# Fitting an antibody to an acidic, partly nonpolar site

How does one binder meet both charged and oily surfaces? The site on this target, a DUF7660 domain-containing protein from Bacteroidota, sets acidic side chains beside aromatic and aliphatic ones. Covering nonpolar groups is generally favorable, whereas taking water away from a charge has a cost that new interactions must repay.

Target sequence: MVNQLYELKVTDRMSFIKFLDLLHQDLLEQPETWENKTLSDFLEALAAYTKDIQGYYDNTDANVDAEKAAWSTFADIFKGAKIYE

Starting antibody Fv: VH: QVQLVESGGGVVRPGRSLRLSCAASGFTFGLYWMNWVRQAPGKGLEWVAYIAPESIIIYYRDSVKGRFTISRDDSKNTLYLQMNSLRTEDTAVYYCARRISKLDDDTIRGSGLGVWGLGTTVTVSS VL: DIVMTQSPLSLSVTPGEPASISCRSSQSPDESSGRYGVDWYLQKPGHSPQLLIYLNSNRASGVPDRFSGSGSGTEYTLKISRVEAEDVGVYYCMQKLGLPRTFGQGTKLEIK

A model of the two together, with the target as the first chain:
């Protein structure tokens, strides 16, 4: 089954709303795939991964500047915070 | 029985490519961060790269960035390292390594590399 | 990159005597978090590395309690309360203080 959470292209406020719904359902339905399940752990991981996400973009040749606010960057940060160790 | 088995090493000239594979068994591969670590002959350990479940996060050491690609196929329980533009300084034993904790393991979150393969040898020489 | 400097680089110990190995990091994180720390590995001659201690002080499963770890900030220590013949090998610290991950240069432990 294709996981819509990872396939959705997030480009605007409406697609970001849909992304947040998918992320919430992913936590409810597949909690065993989450590193950071509590609010405290998730917020801490958000801060830590936001610090490091430019490295991910550089390492994957994405040509994204994390200093520029974008709906897609926020979605990437939230998605990474699910799993960031 | 938890096991990691590397393959794909060999002897090649500088500028060539190799693809390493790491076959995993005995655990739910898709729930674990995976790493490559290498060791040049007579030298210490050197971390190369890691990759998160679902490939959500990837990071390389600077000396291999742009030349090496880490990837995983969770349906085949296999970790890969594609090595392009090989240099003599890439000569090493390459280990596949898994951290001891799976996702959703609050008691050992962020744990160390507890499972290692035996390694596969890459030799880059003229 | 964060540089990990191990000392000593070589250690010769009489069986039953204690041993201590340190790692110093070139940087520490700005913030405190349980995610940051140092892992310790032993590589016995002819073998793959094995994990001893993770995140400063947590012993991996099956590791004898004569091994202990401590540290914070830029200073980290592995202690062996009574060295045994099976402890021979090279000890490495690995920092999880930042990315990329980096190892110390190793400490070779030998029996006197």

All structures and shifts in binding here come from a computer model's assessment of predicted interfaces, not from measurement. Numbering is sequential along each chain. Antibody residues are marked heavy or light, and unmarked residues are the target's. Each trial is compared with the working design, the best so far.

## Light CDR1 and the heavy-chain loops

Problem 1. Light Gly34 has no steady contact with the target. What does arginine in its place do?

Solution. Computed binding holds about level. The arginine finds no lasting partner either, and the change is not kept.

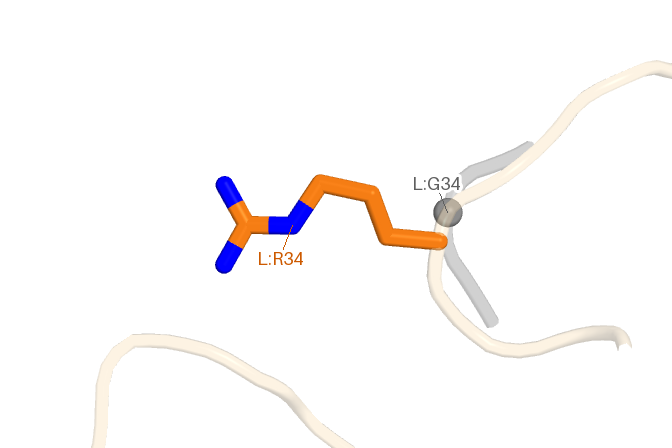
Arginine (orange) in place of light Gly34 (gray), with no target residue (blue in other close-ups) near enough to draw. Each close-up shows one of several predicted models, with close polar atoms joined by dashes; only those that persist from model to model count as bonds in the text.

Problem 2. Now combine arginine in place of light Gly34, arginine in place of heavy Tyr32 and proline in place of heavy Asp106. None of the old residues steadily touches the target. What follows?

Solution. Predicted affinity rises, and all three changes enter the working design. Light Arg34 forms a salt bridge with Asp41, as does heavy Lys102 with Glu85. The new heavy residues make no steady contact, though proline may shape its loop. No single change can take the credit.

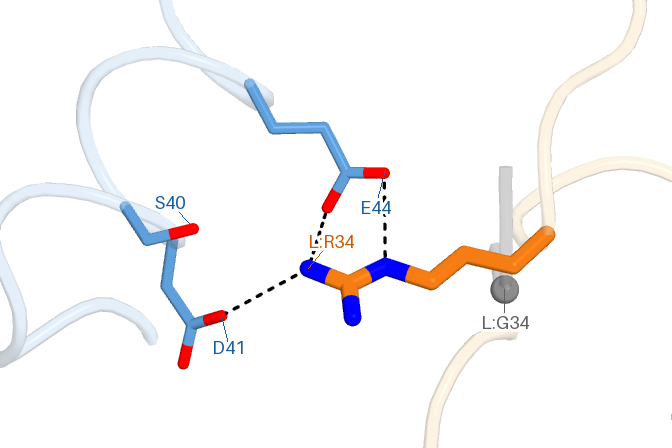
Arginine in place of light Gly34, with target Ser40, Asp41 and Glu44.

Problem 3. Heavy Ile57, in CDR2, lies against Tyr49 and Tyr84. How does glycine fare in its place?

Solution. The predicted loss is large, so isoleucine stays. Glycine only grazes Tyr56, probably leaving the aromatic patch poorly covered.

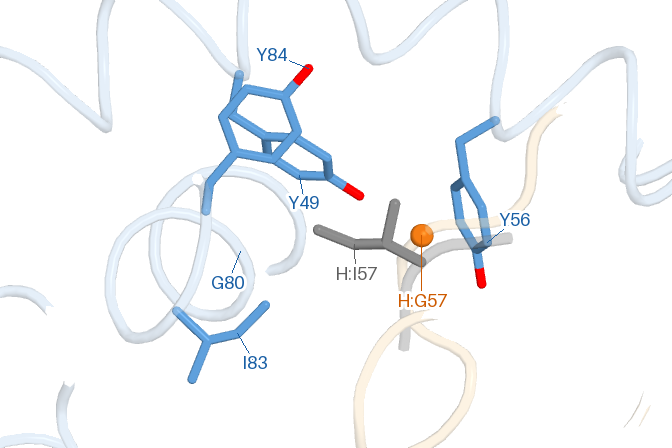
Glycine in place of heavy Ile57, with target Tyr49, Tyr56, Ile83 and Tyr84.

## Heavy CDR3 and the acidic patch

Problem 4. Heavy Leu103 just brushes Glu32. What happens with asparagine in its place?

Solution. Computed binding goes up, and asparagine joins the working design. It hydrogen-bonds to Lys37 and the backbone of Glu32. An amide both donates and accepts hydrogen bonds, which likely suits this polar spot better than a hydrocarbon does.

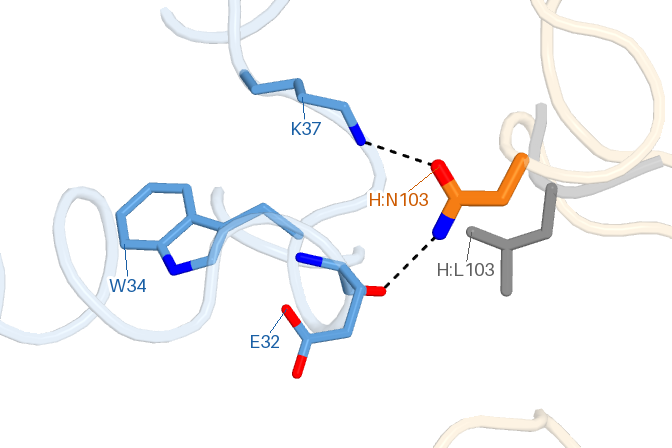
Asparagine in place of heavy Leu103, with target Glu32, Trp34 and Lys37.

Problem 5. Heavy Gly110 makes glancing contact with Glu35 and Glu85. What about arginine in its place?

Solution. Predicted affinity falls, and glycine remains. The arginine pairs with Glu44 and its backbone bonds to Glu85, but salt bridges from light Arg35 to Glu44 and heavy Lys102 to Glu85 disappear. It seems to compete for acids that already have partners.

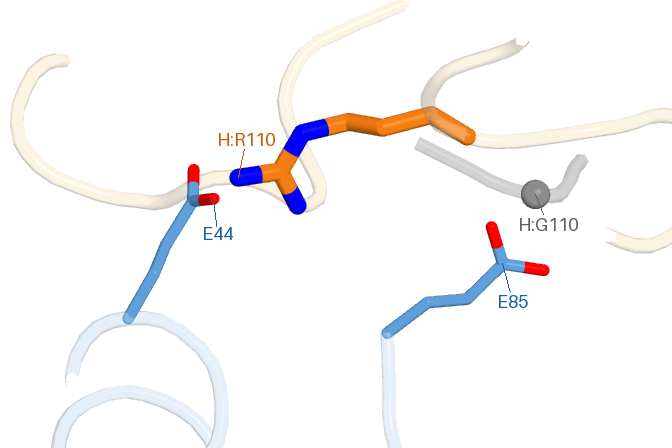
Arginine in place of heavy Gly110, with target Glu44 and Glu85 and the old binder overlaid on the new pose.

Problem 6. Heavy Ser101 scarcely reaches Glu35. How does threonine in its place compare?

Solution. This change is predicted to diminish binding and is dropped. Threonine rests against Glu35, so the contacts do not explain the loss. Perhaps the loop prefers a smaller residue.

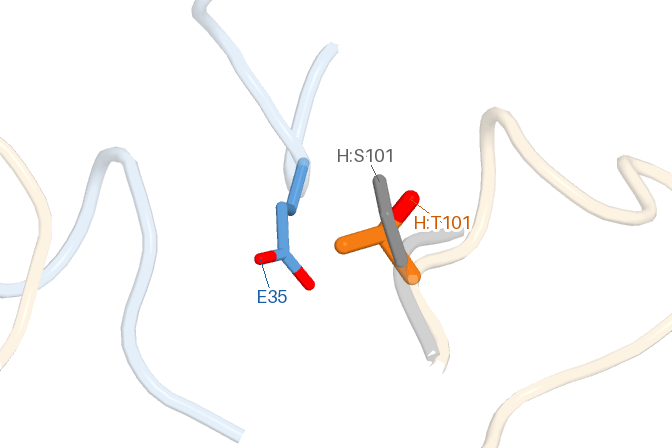
Threonine in place of heavy Ser101, with target Glu35.

Problem 7. Heavy Asn103 hydrogen-bonds to Lys37 and the Glu32 backbone. What would you expect of aspartate in its place?

Solution. Computed binding goes down sharply, so asparagine stays. Despite its similar shape, aspartate holds no steady contact. It cannot donate the amide's hydrogen bond, and nearby acids may repel it.

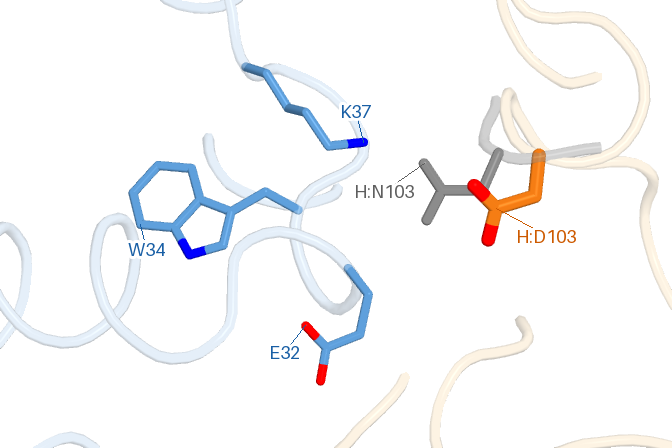
Aspartate in place of heavy Asn103, with target Glu32, Trp34 and Lys37.

Problem 8. Heavy Arg99 forms a salt bridge with Glu35 and leans on Glu85. What does tryptophan in its place do?

Solution. Predicted affinity is about the same, and arginine is retained. Tryptophan merely skims Glu85. The lost bridge may be worth little more than the cost of taking its charges out of water.

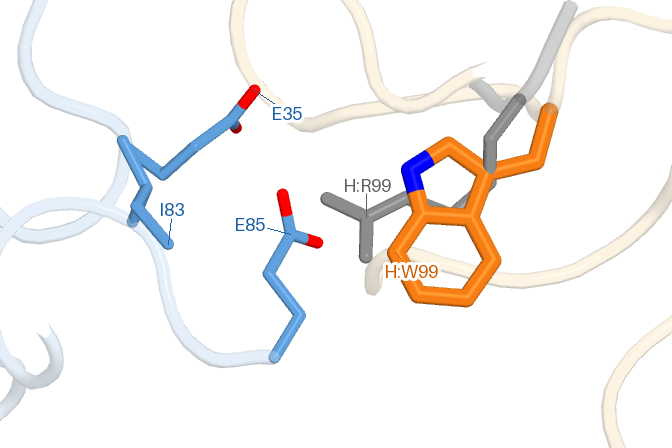
Tryptophan in place of heavy Arg99, with target Glu35, Ile83 and Glu85.

Problem 9. Heavy Arg109 makes salt bridges with Asp41, Glu44 and Glu85. How does isoleucine fare in its place?

Solution. The result is a predicted loss, and the change is set aside. Isoleucine sits against Glu85 but cannot offset the clustered negative charge, which probably accounts for the drop.

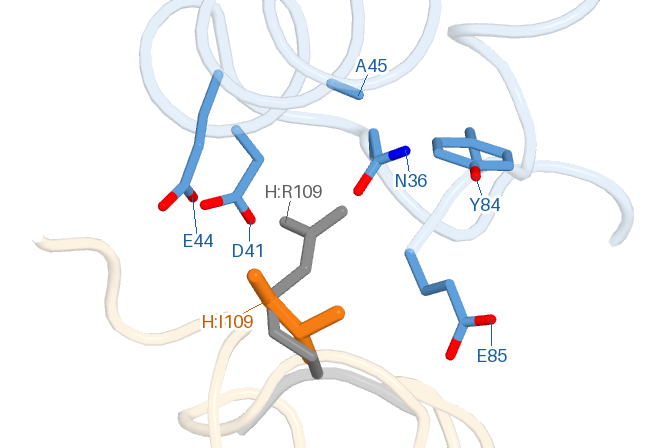
Isoleucine in place of heavy Arg109, with target Asp41, Glu44 and Glu85.

## Heavy CDR2 and the loops around it

Problem 10. Take tyrosine in place of heavy Arg32, glycine in place of heavy Glu54 and leucine in place of heavy Asn103. The arginine has no steady partner, the glutamate touches Tyr6, and the asparagine bonds to Glu32 and Lys37. What results?

Solution. Predicted affinity is much lower, and none is kept. Leucine lies against Thr33, Glu35 and Ile83, while the tyrosine and glycine make no lasting contact. Losing the amide likely contributes, given trial 4, but the other changes may matter too.

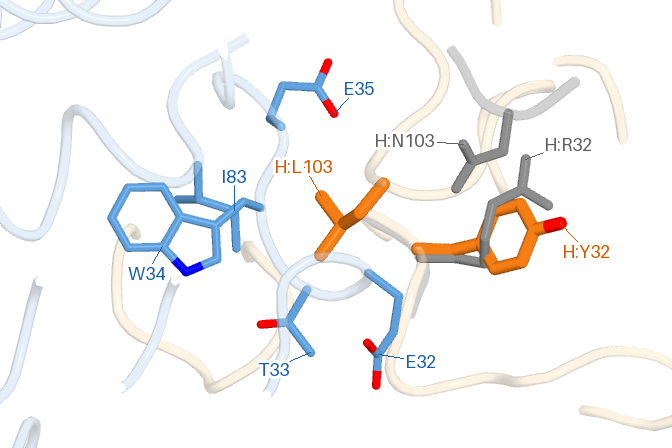
Leucine in place of heavy Asn103 and tyrosine in place of heavy Arg32, with target Glu32, Thr33, Glu35 and Ile83 and the old binder overlaid on the new pose.

Problem 11. Consider alanine in place of heavy Tyr59, phenylalanine in place of heavy Lys102 and lysine in place of heavy Arg109. The old tyrosine touches Tyr56 and Asn59, the old lysine bonds to Glu35, Asn36, Asp41 and Glu85, and the arginine bridges Asp41, Glu44 and Glu85. What is the net effect?

Solution. Computed binding goes far down, and the working design stands. Alanine grazes Asn59, phenylalanine settles on Glu32, Trp34 and Glu35, and the new lysine bridges only Asp41. Reduced charge pairing and packing are both plausible causes.

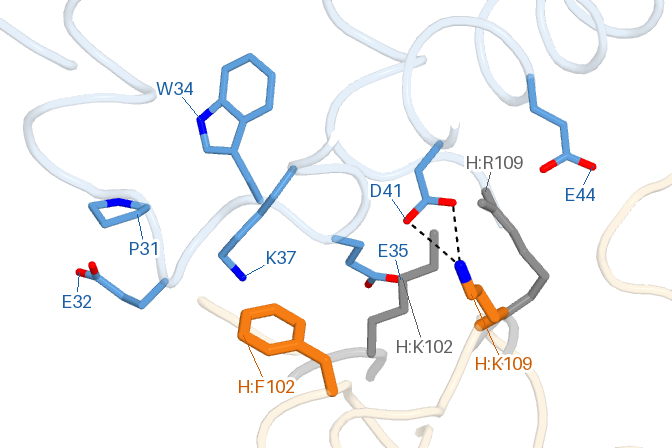
Phenylalanine in place of heavy Lys102 and lysine in place of heavy Arg109, with target Glu32, Trp34, Glu35, Asp41 and Glu44.

Problem 12. Try aspartate in place of heavy Tyr50, glutamate in place of heavy Pro53 and valine in place of heavy Ile56. The tyrosine hydrogen-bonds to Tyr56, the proline brushes Ile83, and the isoleucine contacts Tyr6, Lys79 and Ile83. What happens?

Solution. A large predicted loss rules out the set. Aspartate has no steady partner, glutamate meets Ile83, and valine keeps Tyr6 and Ile83 but misses Lys79. Heavy Trp33 also loses its bond to the Ile83 backbone. Together, the changes may bring too much charge and too little bulk to a largely nonpolar surface.

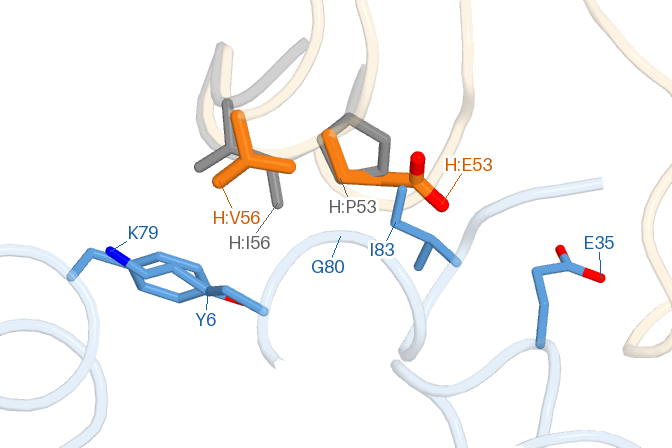
Valine in place of heavy Ile56 and glutamate in place of heavy Pro53, with target Tyr6, Lys79 and Ile83.

Problem 13. Suppose we have glutamine in place of heavy Glu54, asparagine in place of light Tyr36 and aspartate in place of light Asn56. The old residues respectively touch Tyr6, graze Lys51 and lack steady contact. How does this compare?

Solution. Computed binding hardly moves, and the changes are not carried forward. Glutamine still touches Tyr6, while neither new light residue engages the target. The Tyr6 contact may not need a charge.

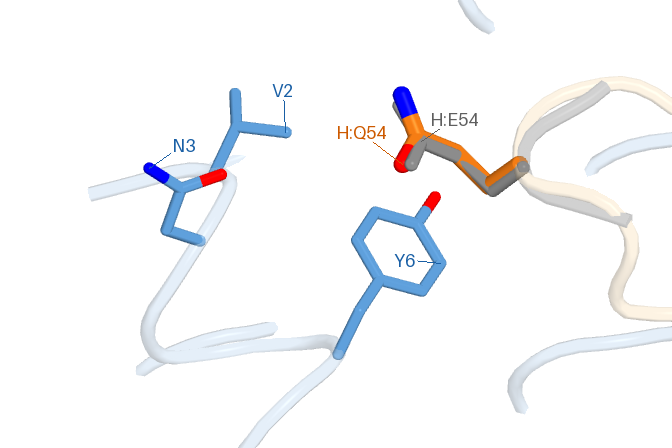
Glutamine in place of heavy Glu54, with target Val2, Asn3 and Tyr6.

## Across heavy CDR3 and CDR2

Problem 14. Heavy Ser101 has only faint contact with Glu35. What does glutamate in its place do?

Solution. Predicted affinity falls steeply, so serine stays. Glutamate finds no steady partner, and heavy Tyr59 loses its hold on Tyr56 and Asn59. As with threonine, size may matter, here perhaps compounded by repulsion from the target's acids.

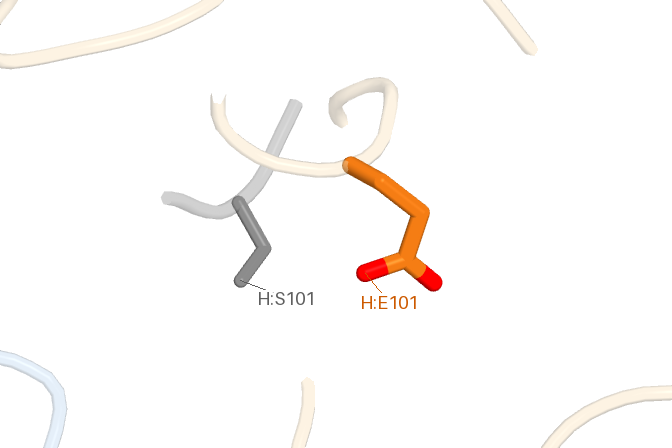
Glutamate in place of heavy Ser101, with the old binder overlaid on the new pose and no target residue near enough to draw.

Problem 15. Take methionine in place of heavy Ile58, histidine in place of heavy Tyr59 and lysine in place of heavy Arg109. The isoleucine touches Thr60, the tyrosine meets Tyr56 and Asn59, and the arginine bridges Asp41, Glu44 and Glu85. What follows?

Solution. The set is predicted to diminish binding greatly and is dropped. The antibody shifts on the target: methionine contacts Asn59, histidine bonds to Asp52, and lysine has no lasting contact. Every trial replacing heavy Arg109 brings a predicted loss, though its share here cannot be separated.

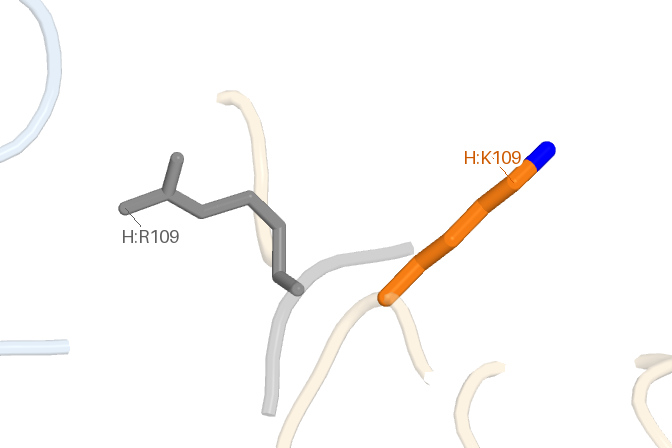
Lysine in place of heavy Arg109, with the old binder overlaid on the new pose and no target residue close enough to show.

Problem 16. Heavy Lys102 bridges Asp41 and Glu85, hydrogen-bonds to Asn36, and bonds through its backbone to Glu35. What about leucine in its place?

Solution. Predicted affinity is far lower, and lysine remains. Leucine keeps only packing against Glu35, and neighboring heavy Asn103 loses its bond to Lys37. The lysine's charged tip probably anchors this stretch of loop.

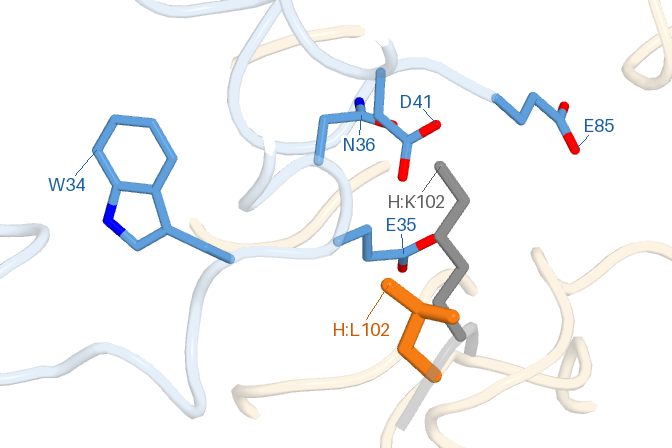
Leucine in place of heavy Lys102, with target Glu35, Asn36, Asp41 and Glu85.

## The whole interface

The best design overall comes from trial 4, with a large predicted gain over the start. It carries arginine in place of heavy Tyr32, asparagine in place of heavy Leu103, proline in place of heavy Asp106 and arginine in place of light Gly34.

Final sequence: VH: QVQLVESGGGVVRPGRSLRLSCAASGFTFGLRWMNWVRQAPGKGLEWVAYIAPESIIIYYRDSVKGRFTISRDDSKNTLYLQMNSLRTEDTAVYYCARRISKNDDPTIRGSGLGVWGLGTTVTVSS VL: DIVMTQSPLSLSVTPGEPASISCRSSQSPDESSRRYGVDWYLQKPGHSPQLLIYLNSNRASGVPDRFSGSGSGTEYTLKISRVEAEDVGVYYCMQKLGLPRTFGQGTKLEIK

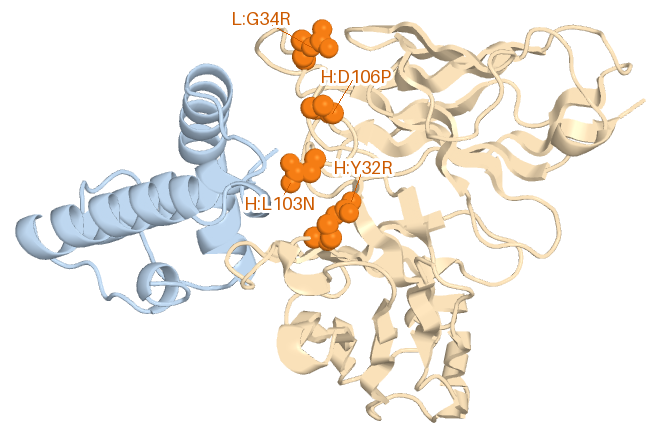
The final complex, with the target pale blue, the binder pale orange and side chains that differ from the start as orange spheres.

What does this target want? At the acidic patch, the predictions favor well-placed positive charge, with heavy Lys102 and heavy Arg109 meeting the cluster of Asp41, Glu44 and Glu85. Beside them, they favor a neutral amide at heavy 103 and small residues at heavy 101 and 110. Heavy 99 appears more tolerant.

Over Tyr49 and Tyr84, they favor nonpolar bulk at heavy 57. Heavy Tyr50, heavy Ile56 and heavy Tyr59 also look worth keeping, although that evidence comes from combined changes. Heavy Trp33 and light Arg35 bond to the target's backbone in the model but are untested.

The predictions argue against acids at heavy 101 or 103, hydrocarbon side chains at heavy 102 or 109, glycine at heavy 57, and an added arginine at heavy 110, where the nearby acids are already paired.